# Designing a minibinder against EthD

The surface of EthD that this binder covers is a cleft, with helices along its rim and strands lining its interior. EthD is an ethyl tert-butyl ether degradation protein from Pseudomonadota. All structures and outcomes here are computed, so experiments might show something different.

Target: MLKQIVLLKRRPGMTMEEFKDYYENVHSKLGEKYMPLARRYFRRYVCPEPNPITRQVEELDFDVVMEIWWDSREDFESTMESIGSGEIHRLFVEDEKKIFDRHSNRVFTVEEKESVMDRSWEGC

Starting binder, 66 residues: SPLARLLESMSIFGYLFLPSFARRTREEVAASGSGEAEFQRRVRRFLREHYPAYDDDDDEVFDDLQ

This is the structural model for those sequences.
């Protein structure tokens, strides 16, 4: 499983409410339409917590953690080839300009290590 | 800069695509017995066809594509 992660910041002048509404009803629909090989597609909207030392809720450099999960690098690369050029690419460019502060985008994948957790007490 | 203008004209998916395009193109050029000049010619043709902000005089794009 390849997990593509993107940190995204809303365009200056948008509220979080406007950002979520546009992303869920407009921008994500392009992703749903043009990424049929994606296993999962998430928008994880950030809910800031107080800084544990200063106790202040600080403005973060991103508003959403977007994830796309691919079964393989081949599926990922095949999709990038289909949407990374031509008319479909132009659709994504124009829509990204309406919703994101595009210089703030941060792109990465992760190496996961997972613990097995024991919840056997729940049966009591 | 010409590279900055190209990248600003692209979706994140375009930027994520170019490395795999470059890798495939290097493999095809190598299989045909050609070298770097042919690789650059094919890449420039593709960028010109698909990305309006691309500048043919941009040499920095090949450092980015390694």

Each design makes swaps in the working design, the best binder so far, and is compared with it. Swapped positions always belong to the binder.

## The second helix and the loop before it

We begin with M10Y/F13H. Binder M10 lies against target H89, while F13 sits among target M35, I68, M80, I83 and F92. With both swaps in place, the modelled binder appears to underperform the starting design. The pose shifts: Y10 reaches target G84, and H13 hydrogen-bonds to target E96 but leaves M80 and I83. A polar ring may suit this greasy pocket poorly, though either swap could be responsible.

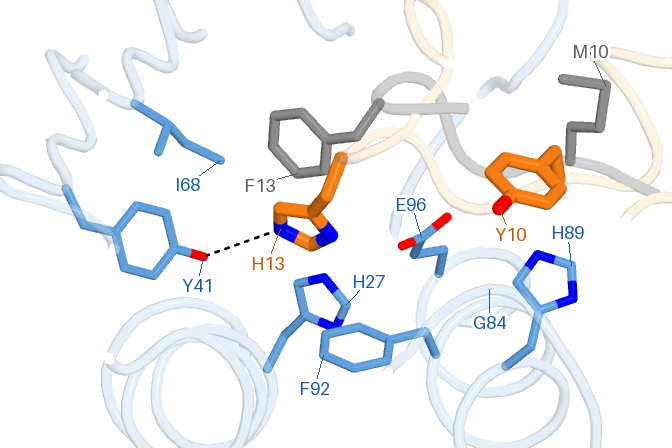
M10Y/F13H near target H27, I68, G84, H89, F92 and E96, with the old binder laid onto the new pose, old side chains gray, new ones orange and target residues blue. In every panel, a dashed line is a polar contact in that particular model; the discussion ignores those that don't recur across predictions.

P19L replaces a second-helix proline that has no lasting contact with EthD. The predicted grip tightens greatly, and this becomes the working design. Leucine makes no lasting contact either, but binder S11 gains a hydrogen bond to target H89, and binder R24 pairs with target E77. Proline cannot donate a backbone hydrogen bond, so removing it may steady the helix.

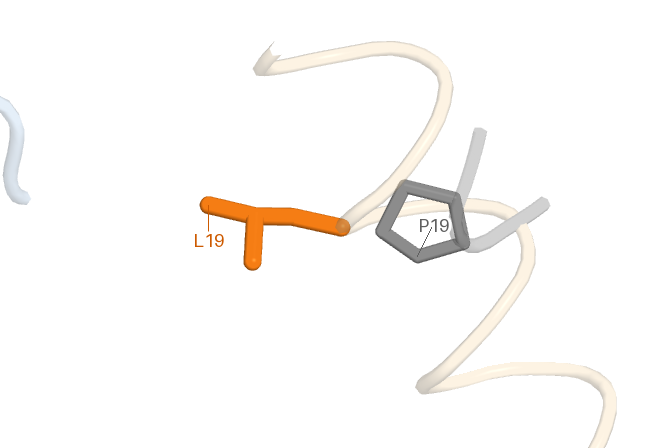
P19L, with no target residue close enough to draw.

E27M changes a glutamate that forms a salt bridge with target R73. The interface is expected to become neither stronger nor weaker. Methionine loses the contact, suggesting that this bridge contributes little.

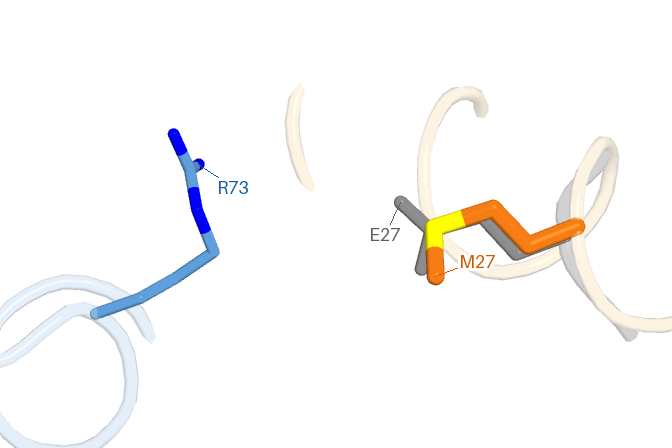
E27M beside target R73.

In S11D/F17L, the original serine hydrogen-bonds to target H89 and touches F92 and V93; the phenylalanine covers target M80, E81, G84 and S85. In simulations, this variant is predicted to bind far less favorably than the working design. D11 loses F92 and V93, L17 loses G84 and S85, and binder F13 slips from part of its pocket. Burying a charge and shrinking a side chain could both be costly.

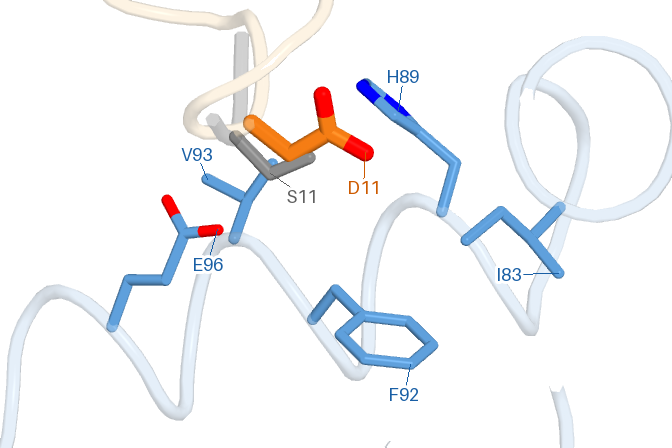
S11D among target I83, H89, F92, V93 and E96.

S20L/R24K alters a serine that grazes target F76 and E77, and an arginine paired with E77. Predicted binding deteriorates. L20 rests on target F76, E77 and M80, but K24 only brushes E77. The lost salt bridge or the added bulk may be responsible.

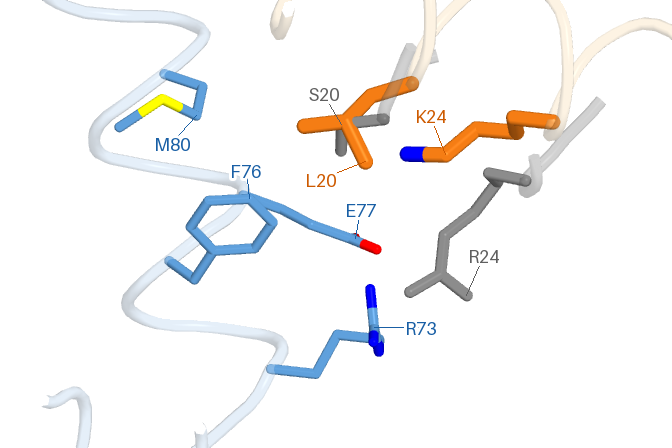
S20L/R24K near target R73, F76, E77 and M80.

L16F enlarges a residue that touches target Q4, M80 and V107. With it in place, the modelled binder appears to match the working design, which keeps its leucine. The ring additionally reaches target V6 and F76, so there seems to be room here, without a reward for filling it.

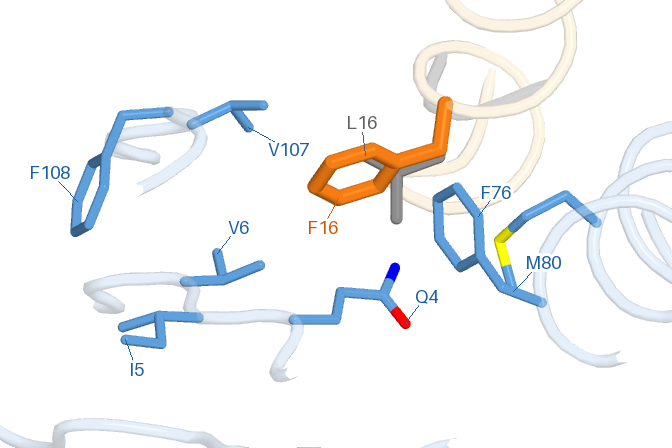
L16F among target Q4, V6, F76, M80 and V107.

## The rim around target G84 and H89

G14L adds a side chain where glycine just skims target G84 and H89. The computed grip loosens sharply. Leucine presses on both, while binder S11 loses target F92 and V93. Glycine probably permits a close approach that a bulky residue obstructs.

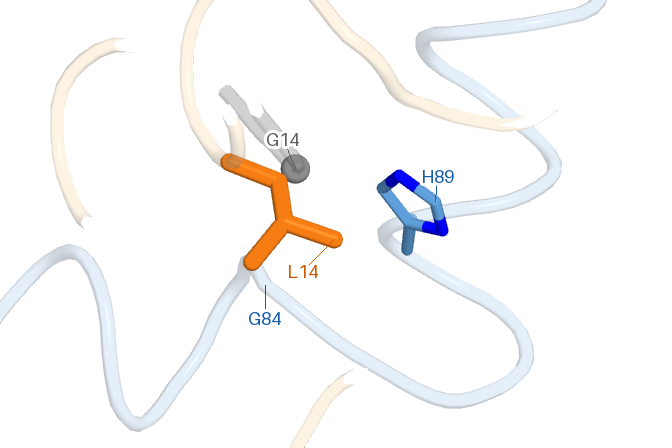
G14L against target G84 and H89.

G14I/F17Y changes that glycine together with the phenylalanine spanning target M80, E81, G84 and S85. The interface is predicted to weaken. I14 touches target M80, I83, G84 and H89, while Y17 moves toward F76 and E77 and hydrogen-bonds to E81. Binder S11 again loses target F92 and V93, consistent with crowding at position 14, although the tyrosine may also contribute.

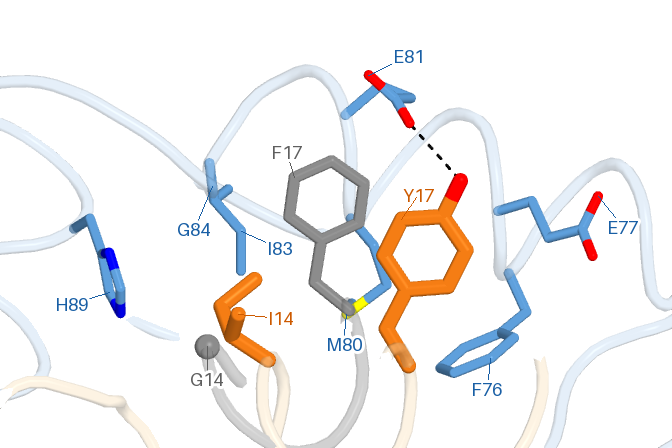
G14I/F17Y along target F76, E77, M80, E81, I83, G84 and H89.

## The approach to target R102 and the neighboring rim

E8A trims a first-helix residue whose backbone hydrogen-bonds to target R102. In simulations, the variant is predicted to bind about as favorably as the working design. Alanine keeps the bond, which needs no particular side chain.

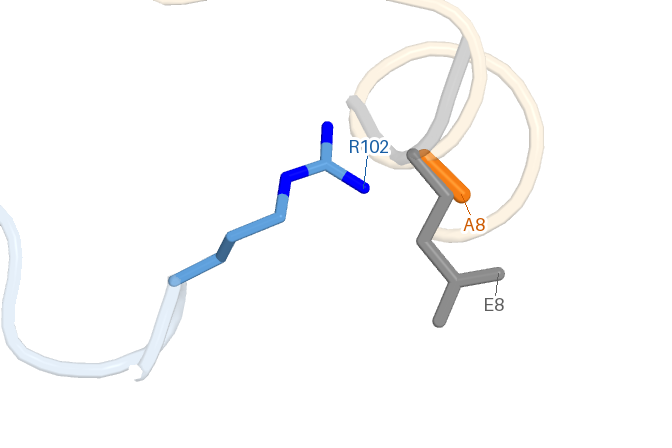
E8A beside target R102.

M10L/V61I combines a loop position, also backbone-bonded to target R102, with a fourth-helix valine that has no persistent target contact. Predicted binding improves, and both swaps join the working design. L10 keeps the bond, I61 makes no steady contact, and binder Y15 now touches target V107. The contacts do not reveal which swap helps.

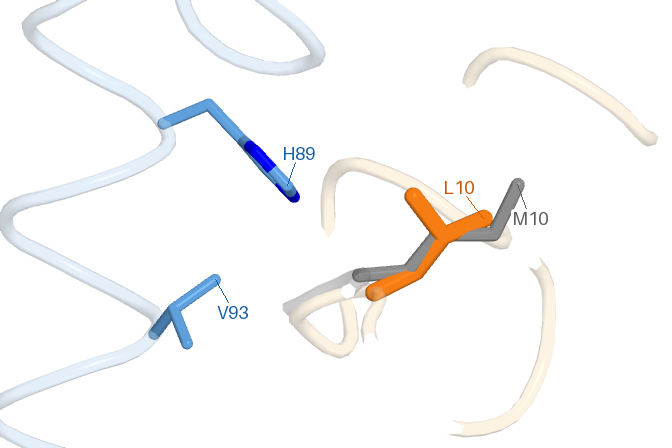
M10L near target H89 and V93.

S11N lengthens the serine that hydrogen-bonds to target H89 and nestles against F92 and V93. With asparagine in place, the modelled binder appears to fall far short of the working design. N11 bonds to the backbone of target I83 and H89, but binder F17 loses target G84 and S85. Since the aspartate variant also fares badly, size may matter here even without charge.

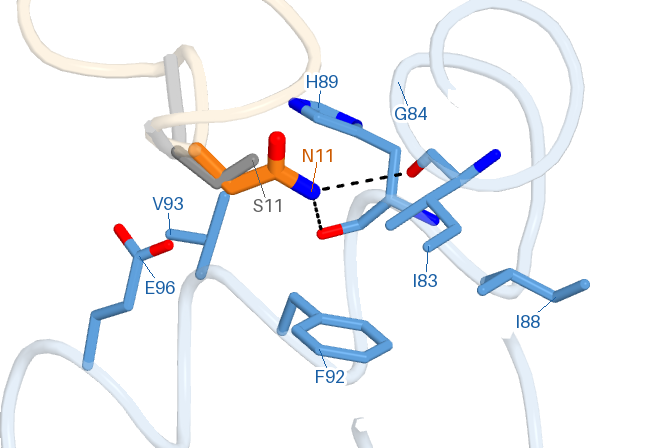
S11N among target I83, G84, H89, F92, V93 and E96.

F17R replaces the ring lying across target M80, E81, G84 and S85. The predicted grip loosens. Arginine retains much of that coverage and hydrogen-bonds to S85, while binder H50 loses its own bond to that residue. A flexible, charged chain probably fits this patch less well than a flat hydrophobic ring.

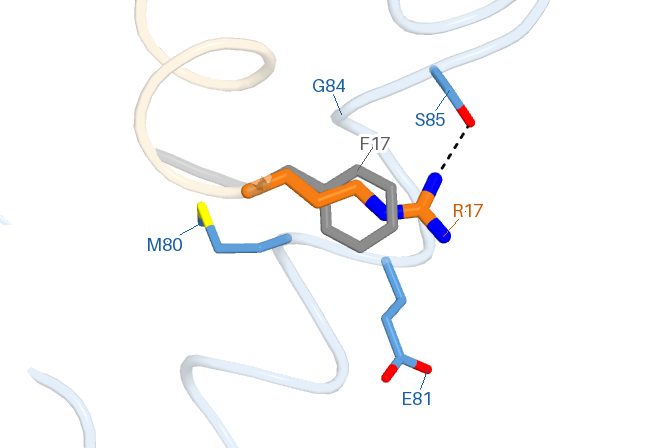
F17R over target M80, E81, G84 and S85.

## The cleft's edges and the supporting fold

E8D/Y15E changes the glutamate backbone-bonded to target R102 and the tyrosine resting on target V107. The interface is expected to become weaker. D8 preserves the bond, whereas E15 loses V107. Given that position 8 tolerates alanine, losing the tyrosine is the likelier cause.

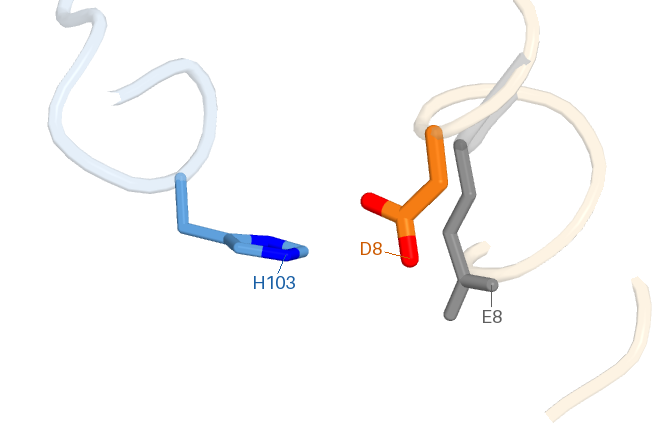
E8D near target H103.

D64F replaces a fourth-helix aspartate with no sustained target contact. In simulations, the variant is predicted to bind more favorably, and it becomes the working design. Phenylalanine forms no sustained contact either, so the interface offers no explanation. Removing a charge from this acidic stretch might benefit the binder's own fold.

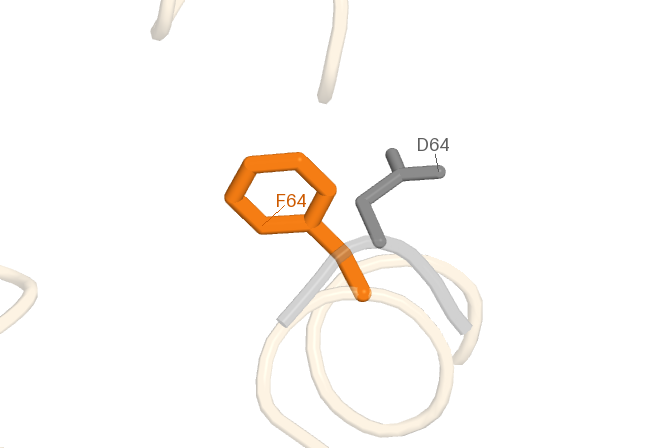
D64F, with no target residue close enough to draw.

E8D/I12V shortens both the residue bonded to target R102 and an isoleucine touching target V6, E96 and N105. Predicted binding is essentially unchanged, so the working design stays. V12 loses N105, but the backbone bonds to target R102 and E96 survive. Both trims seem tolerable, which adds to the suspicion on Y15E.

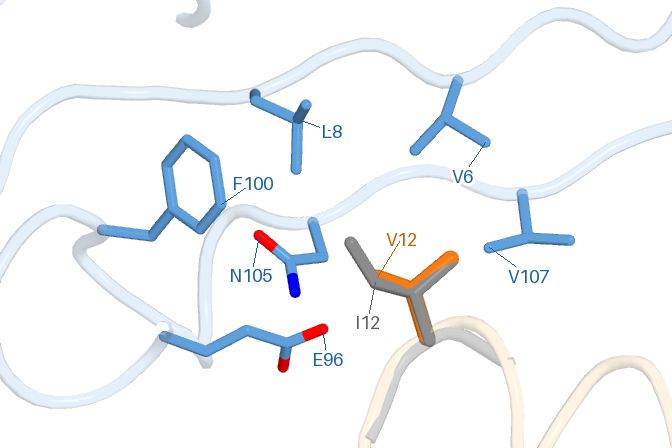
I12V among target V6, L8, E96, F100, N105 and V107.

R24W replaces an arginine that now forms salt bridges with target E74 and E77, despite lying near positively charged R73. With tryptophan in place, the modelled binder appears to underperform the working design. The ring touches target L2, R73, F76 and E77, but the bridges vanish, and binder L16 and F17 lose some packing. Like the lysine variant, this suggests that arginine's pairing with the acidic patch is useful.

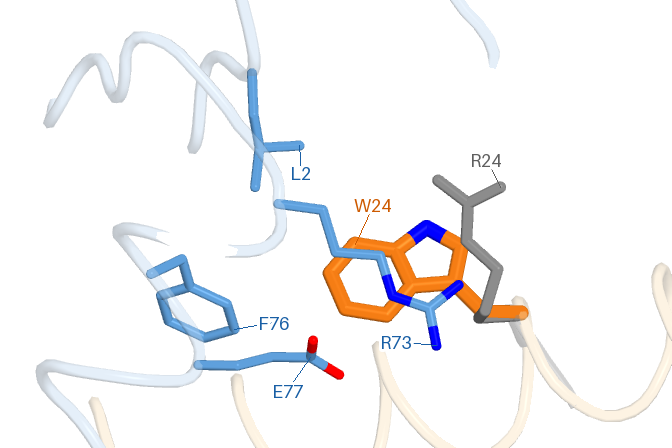
R24W near target L2, R73, F76 and E77, with the old binder laid onto the new pose.

## The whole interface

The best design overall carries M10L/P19L/V61I/D64F and is predicted to bind far better than the starting binder, with a confidently modelled interface.

Final binder: SPLARLLESLSIFGYLFLLSFARRTREEVAASGSGEAEFQRRVRRFLREHYPAYDDDDDEIFDFLQ

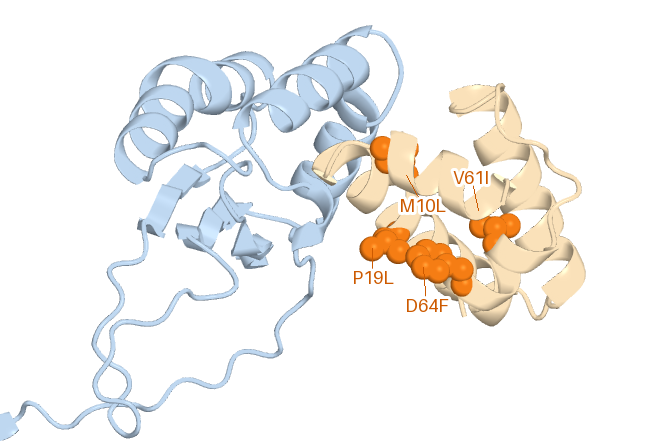
The final complex, with the target pale blue, the binder pale orange and the side chains that differ from the start as orange spheres.

The predictions favor a hydrophobic face on the binder's second helix: F13 in the pocket around target M35, I68 and F92, F17 across target M80 and G84, and probably Y15 on target V107. Binder position 12 accepts isoleucine or valine, and position 16 leucine or phenylalanine. Near target H89, the models prefer a small serine at binder position 11 and glycine at 14. Binder R24 suits target E74 and E77, while binder H50 and Y51 hold the rim at target G84 and S85.

The side chains at binder positions 8 and 27 appear to matter little. Away from the interface, the predictions favor leucine over proline at 19 and phenylalanine over aspartate at 64. They discourage bulk at 11 and 14, and polar or charged replacements for the aromatic residues, even where these create new hydrogen bonds.